Researcher: The target is the transcription factor Pcc1: MAIDASQSDFPCSLVIHVPLLDQRLASIAMRALQVDAELSPLVRREFALVSPGAVNGQTIEGDDGFQDIHKTVLRTQYHATTNRMLRVAVNGFIESLGVVLQVVGELDEDILHSGS

The starting nanobody, numbered sequentially along its chain, is: EVQLVESGGGLVQPGGSLTLSCAASGFTSSIFITAWYRQAPGKKRELVAGIYINGGTKYADSVKGRFTISRDNAKNSVYLQMNSLRAEDTAVYYCAAFKLIFSDNEKYDYWGQGTLVTVSS

This is the structural model for those sequences.
Amino acid sequence: MAIDASQSDFPCSLVIHVPLLDQRLASIAMRALQVDAELSPLVRREFALVSPGAVNGQTIEGDDGFQDIHKTVLRTQYHATTNRMLRVAVNGFIESLGVVLQVVGELDEDILHSGS
Amino acid sequence: EVQLVESGGGLVQPGGSLTLSCAASGFTSSIFITAWYRQAPGKKRELVAGIYINGGTKYADSVKGRFTISRDNAKNSVYLQMNSLRAEDTAVYYCAAFKLIFSDNEKYDYWGQGTLVTVSS
């Protein structure tokens, strides 16, 4: 289903692109940030993992090492009722991202994938 | 203009050490990640080590315990200390910087020209 674009009550928007070092880290970051459930009713938020080519920065293609980089960018789109609410949301995202990066750094030496 | 300049490459014996430097200039906003990649002849470029804006680090498994990435914010520089070098570490090493971007029109990745490291075996 396409993202609901009926945002007349949420006219302020911003997209944040967070590059990460690989797809696994991007996926972990997205899942950690998604658990953050207490958004203001004045803000909506959508996450996606995208390739660098989907951002207006080109990946290097061909036989170089960048063919193995794909959905390594965490795209976060915010919609808010006002610019003030948008700034509050962005500041909160930056704080949460800081926490997630600390957890990702601590877990890089261990494989979380196999909790079973 | 944005520039990343690598230095410190050279010829070294197996078991030896080198320190690579990456000096950043011209950035108007904070760099989110600085990382070292390497590319050996006939191989794909691979991540060696990275350092996030908060100081968190990531290393390739092949270099853990031998290489250390560090940052000096006062000099806008990132370093890769390479110890216990092996023949398979021979490659061109590239510094890369990645930014958070807040629009679809911004370039997020920046690359240096590379510095050659040769480990003679």
């Amino acid at each position: 289903m396409a993202i609901d674009a009926s945002q007349s009550d949420f006219p302020c928007s911003l997209v944040i692109h967070v590059p990460l070092l690989d797809q696994r880290l991007a996926s972990i970051a997205m899942r950690a940030l998604q658990v953050d459930a207490e958004l203001s009713p004045l803000v909506r938020r959508e996450f996606a993992l995208v390739s660098p080519g989907a951002v207006n920065g080109q990946t290097i293609e061909g036989d170089d090492g960048f063919q193995d980089i794909h959905k390594t960018v965490l795209r976060t789109q915010y919609h808010a009722t006002t610019n003030r609410m948008l700034r509050v949301a962005v500041n909160g995202f930056i704080e949460s991202l800081g926490v997630v990066l600390q957890v990702v750094g601590e877990l890089d030496e261990d494989i979380l994938h196999s909790g079973s | 203009e944005v520039q990343l300049v690598e230095s410190g490459g050279g010829l070294v014996q197996p078991g030896g050490s080198l320190t690579l430097s990456c000096a950043a200039s011209g950035f108007t906003s904070s760099i989110f990640i600085t990382a070292w990649y390497r590319q050996a002849p006939g191989k794909k470029r691979e991540l060696v080590a990275g350092i996030y804006i908060n100081g968190g680090t990531k290393y390739a498994d092949s270099v853990k315990g031998r290489f250390t990435i560090s940052r000096d914010n006062a000099k806008n520089s990132v370093y890769l200390q390479m110890n216990s070098l092996r023949a398979e570490d021979t490659a061109v090493y590239y510094c890369a910087a990645f930014k958070l971007i807040f629009s679809d029109n911004e370039k997020y990745d920046y690359w240096g020209q590379g510095t050659l490291v040769t480990v003679s075996s």

Modeller: Every structure and outcome here comes from computational prediction, not from an assay.

Researcher: The first round is K58I. In the binder's CDR2, K58 touches target L21 and L25 and forms a salt bridge with D22. Is the edit likely to harm binding?

Modeller: No, it is predicted to be neutral, so the start remains the running best. I58 loses the salt bridge but still touches both leucines, where hydrophobic contact may compensate.

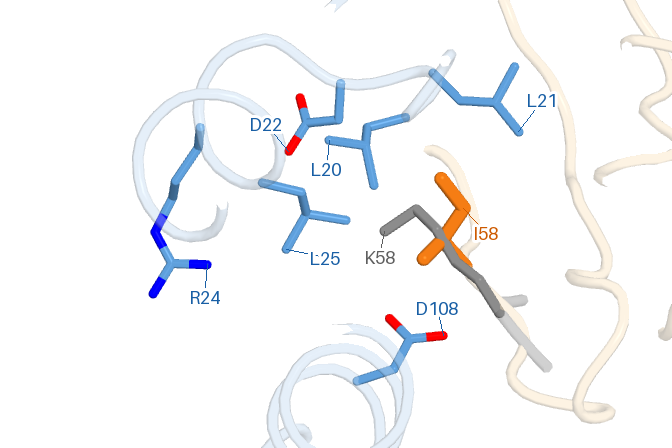
K58I is shown with the old side chain gray, the new one orange and target residues, including L21, D22 and L25, blue. Throughout, dashed lines are the polar contacts of just the one model drawn; the text follows the consensus of the predictions, so the two can differ.

Researcher: Binder Y52, in CDR2, rests against target L20, L21 and L101. Does Y52I make a better binder?

Modeller: No, a worse one in the prediction, so tyrosine stays. I52 keeps only L101, suggesting that it lacks the ring's reach across this leucine patch.

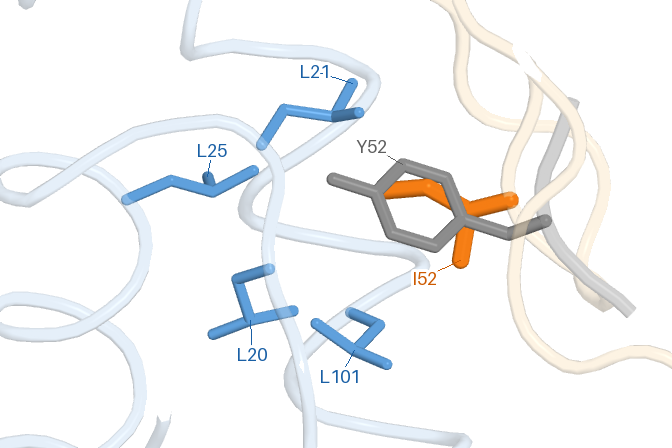
Y52I is shown with target L20, L21, L25 and L101.

Researcher: In CDR3, binder L100 lies against target V18 and L97. How does L100W alter recognition?

Modeller: Predicted recognition worsens greatly, and the edit is dropped. No reliable binding arrangement emerges, so there are no contacts to interpret. The indole may be too bulky for this site.

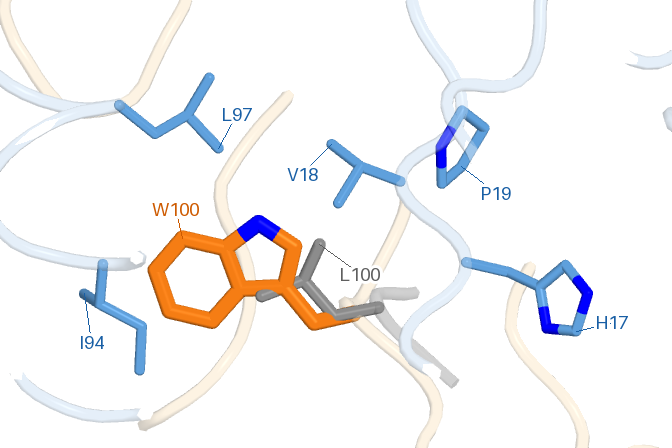
L100W is shown with target H17, V18, P19, I94 and L97.

Researcher: Binder S103, in CDR3, only grazes target V15 and H17. Should S103V go into affinity maturation?

Modeller: No; it is predicted to undermine binding. V103 grazes V15 alone, and the binder shifts position. A branched, nonpolar side chain may disturb how the loop lies along this target strand.

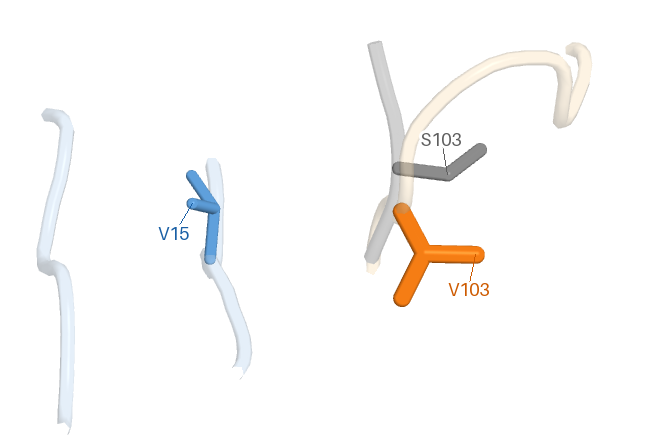
S103V is shown with target V15.

Researcher: Binder F32, in CDR1, contacts target V18, P19, L97 and L101. True or false: relative to the running best, F32L would favor binding.

Modeller: True, as predicted, and this becomes the running best. L32 keeps only P19, but binder L100 gains target I16, binder S103 forms a backbone hydrogen bond with target V15, and binder K64 gains a salt bridge to target D110. The smaller residue may let CDR3 settle against the strand.

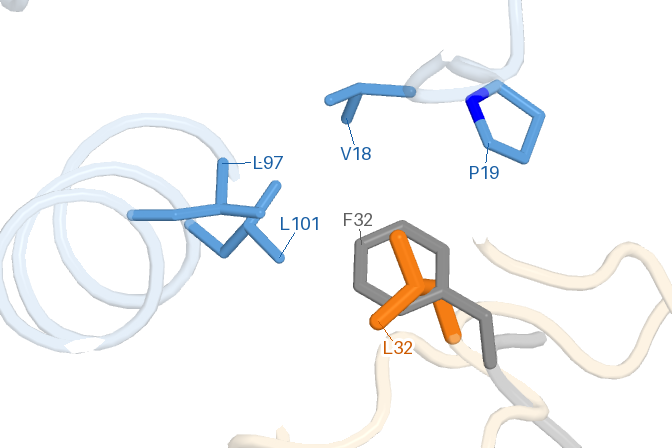
F32L is shown with target V18, P19, L97 and L101.

Researcher: Binder D104, in CDR3, has a hydrogen bond to target H17 and a salt bridge with R75. Is D104G likely to be harmful?

Modeller: Yes, weaker binding is expected, so aspartate stays. Glycine holds neither partner, and binder S103 loses its backbone bond to target H17. Binder F102 gains target V90, apparently too little to replace those polar anchors.

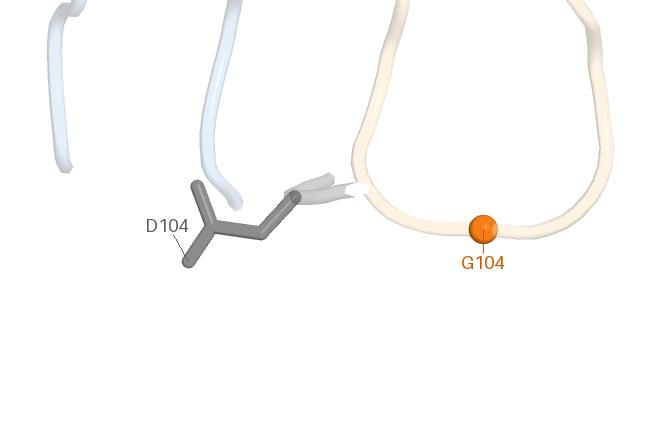
D104G is shown with the old binder laid onto the new pose and no target residue close enough to draw.

Researcher: Binder L100 now sits against target I16, V18 and L97. Does L100A improve the binder?

Modeller: No, it is predicted to be worse, and leucine stays. Alanine merely brushes target H17, V18 and P19, while binder L32 loses P19. Together with the tryptophan result, this suggests a hydrophobic site suited to a medium-sized side chain.

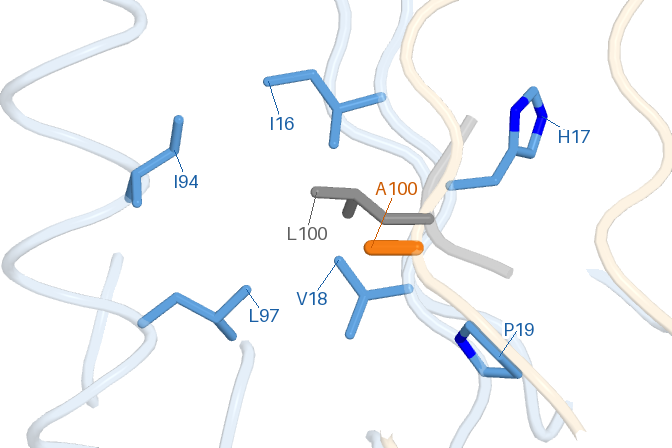
L100A is shown with target residues including I16, V18 and L97.

Researcher: Binder Y52 now touches target L20 and L21 and hydrogen-bonds to the L21 backbone. How does Y52T alter recognition?

Modeller: Modelled recognition worsens sharply, so tyrosine stays again. The binder cannot be placed with confidence. Like isoleucine, threonine is probably too short, and its hydroxyl is unlikely to reach where tyrosine's does.

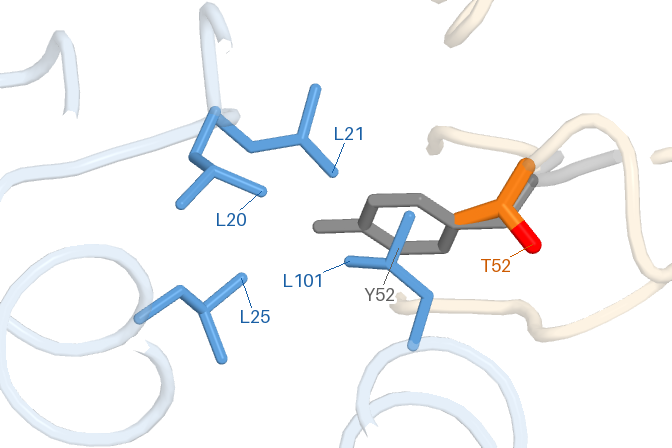
Y52T is shown with target L20, L21, L25 and L101.

Researcher: Binder T57, in CDR2, skims target G105, D108 and E109. Should T57K go into affinity maturation?

Modeller: Optional; predicted binding seems unaffected, and it is not carried forward. K57 only skims G105 and D108, though binder N54 gains target L101. Lysine forms no salt bridge, perhaps explaining why the nearby acids bring no benefit.

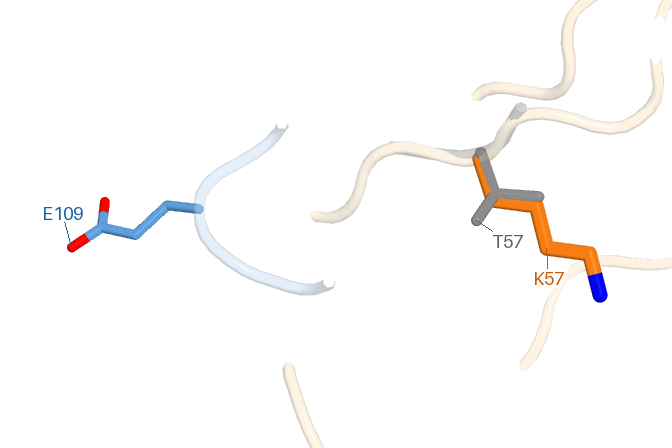
T57K is shown with target E109.

Researcher: Next door, binder G56 has faint contact with target G105 and E109. True or false: G56N would favor binding.

Modeller: False; it is predicted to disfavor binding and is dropped. The asparagine settles against target G105, while binder K64 loses its bridge to target D110. The contacts give no clear cause, though the added bulk might strain the loop.

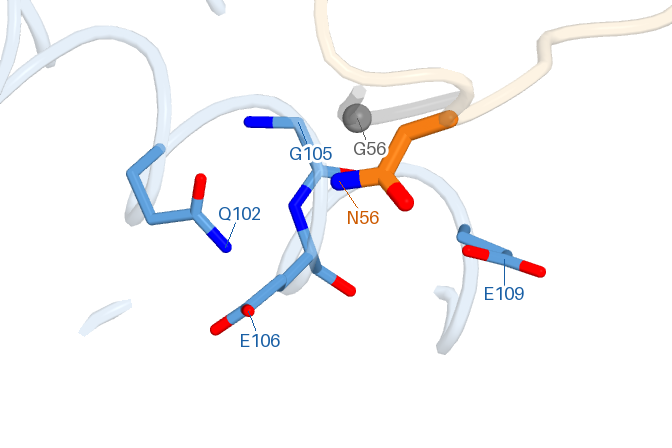
G56N is shown with target Q102, G105, E106 and E109.

Researcher: Binder I33, in CDR1, meets target L20 and L21. Is I33L likely to harm binding?

Modeller: Yes, the predicted harm is large, so isoleucine stays. L33 touches both leucines and adds P19, but the binder shifts, its K58 losing target D108 and its K64 losing target D110. Leucine's particular shape may fit poorly despite its similar chemistry.

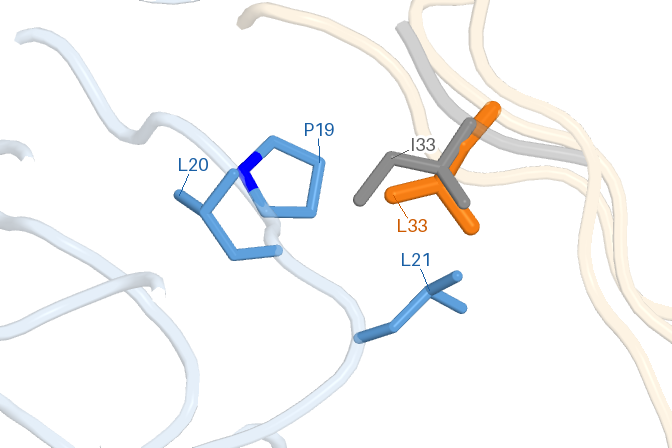
I33L is shown with target P19, L20 and L21.

Researcher: Binder Y108, in CDR3, covers target P19, P52, V55 and V73. Does Y108L make a better binder?

Modeller: Yes, it is predicted to, and it joins F32L in the running best. L108 keeps the prolines and gives up the valines, and binder K64 loses target D110. Leucine may sit more comfortably here, but the contacts alone do not explain the gain.

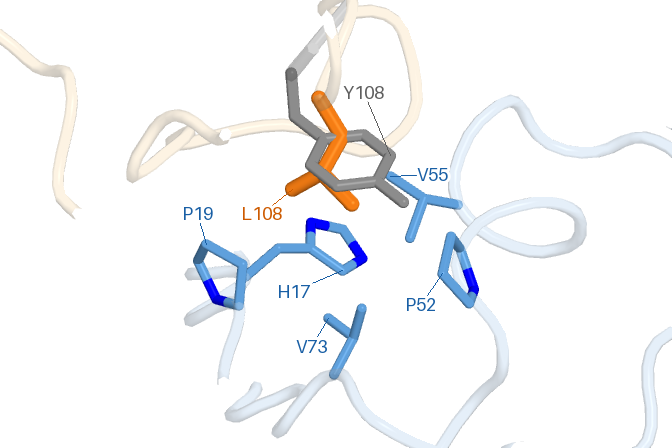
Y108L is shown with target H17, P19, P52, V55 and V73.

Researcher: Entering this round, binder G56 just brushes target G105. How does G56S alter recognition?

Modeller: Predicted recognition is essentially unchanged, so glycine stays. Serine lightly touches target L101, Q102 and G105, while binder L108 trades target P52 for V73. This position seems to accommodate a small side chain more readily than asparagine.

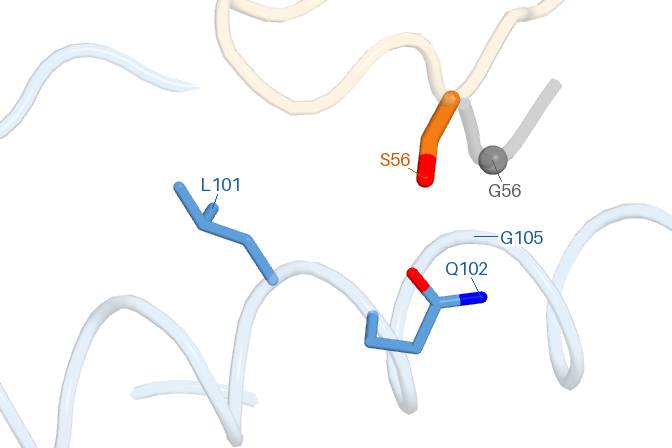
G56S is shown with target L101, Q102 and G105.

Researcher: Binder F98, in CDR3, leans on target P19. Should F98L go into affinity maturation?

Modeller: Optional; computed binding is about the same, and the running best keeps phenylalanine. Leucine also reaches P19, suggesting that this contact does not require an aromatic ring.

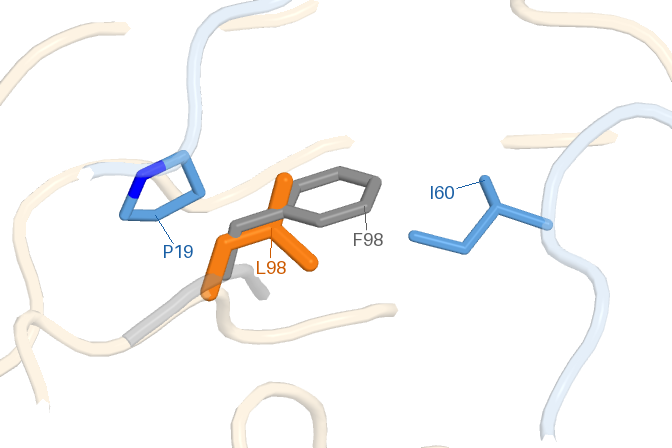
F98L is shown with target P19 and I60.

Researcher: Binder I33 now contacts target P19, L20 and L21. True or false: I33Y would favor binding.

Modeller: False; binding is predicted to be unaffected, so isoleucine stays. Tyrosine keeps those contacts and hydrogen-bonds to the L20 backbone, perhaps offset by binder S103 losing its backbone bond to target V15. Size alone therefore seems not to explain the I33L result.

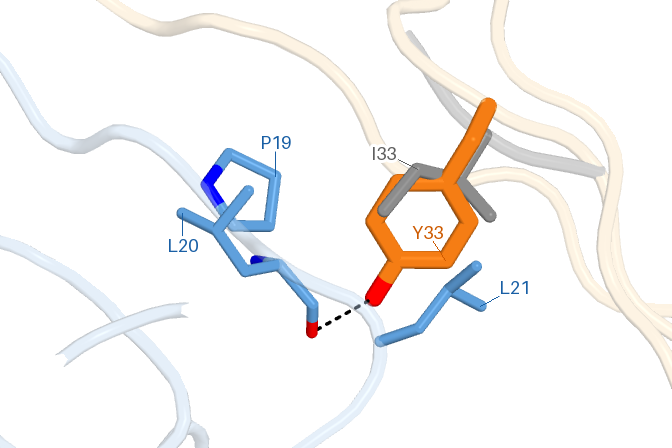
I33Y is shown with target P19, L20 and L21.

Researcher: Binder Y59, in CDR2, scarcely reaches target L112. Is Y59W likely to be harmful?

Modeller: No, the prediction is neutral, and the running best stands. W59 has no lasting target contact, although binder Y52 gains target L25. Position 59 is probably too peripheral to matter much.

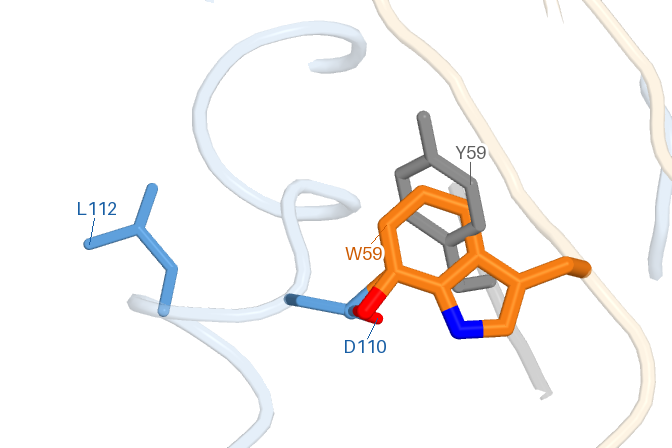
Y59W is shown with target D110 and L112.

Researcher: Binder G50, in CDR2, lightly touches target L21. Does G50L make a better binder?

Modeller: No, a far worse one by prediction, so glycine stays. L50 and binder F98 now press on target L21, but binder Y52 and K58 lose it, including the tyrosine's hydrogen bond. The new side chain probably takes up the space that lets L21 nestle among them.

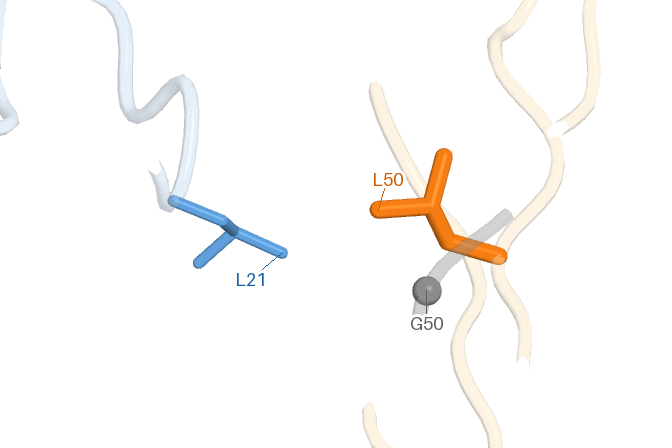
G50L is shown with target L21.

Researcher: Binder I101, in CDR3, lies against target H17, and their backbones share a hydrogen bond. How does I101H alter recognition?

Modeller: Predicted recognition worsens, and the edit is dropped. H101 keeps those interactions, adds a hydrogen bond to H17 and reaches target V55, while binder L108 and D109 bond to target N56. However, binder S103 loses its backbone bond to target V15. I33Y tolerates that loss, so it is at most a partial explanation.

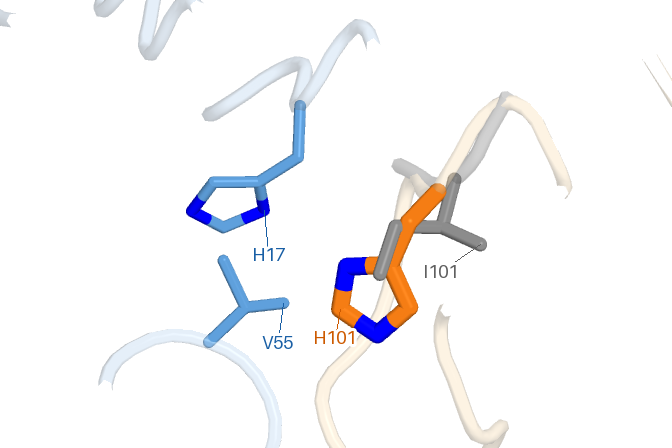
I101H is shown with target H17 and V55.

Researcher: Which design is best overall?

Modeller: The F32L/Y108L variant, predicted to be far better than the start, with moderate confidence in its interface: EVQLVESGGGLVQPGGSLTLSCAASGFTSSILITAWYRQAPGKKRELVAGIYINGGTKYADSVKGRFTISRDNAKNSVYLQMNSLRAEDTAVYYCAAFKLIFSDNEKLDYWGQGTLVTVSS

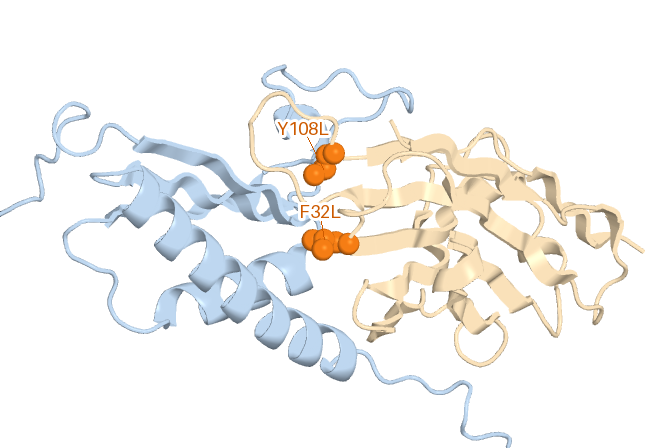
The whole final complex is shown with the target pale blue, the binder pale orange and the F32L/Y108L side chains as orange spheres.

Researcher: What does this target want from a binder?

Modeller: The predictions favor a CDR3 lying along the target strand from L14 to P19. Binder I101 and S103 pair their backbones with target H17 and V15, medium-sized L100 covers target I16 and V18, and aromatic F102 meets target L14, I16 and I94. An acidic binder D104 holds target H17 and R75.

Around target L20 and L21, they favor isoleucine or tyrosine at binder position 33, tyrosine at 52 and glycine at 50 to leave room. Beside target P19, they prefer leucine to the starting aromatics at binder positions 32 and 108, while 98 accepts leucine or phenylalanine. Binder positions 57, 58 and 59 tolerate the edits tried.

The binder changes they disfavor are bulk at 50, short side chains at 52, alanine or tryptophan at 100, leucine at 33, asparagine at 56, histidine at 101, valine at 103 and glycine at 104. Fit across the whole interface appears to matter more than extra contacts at any one position.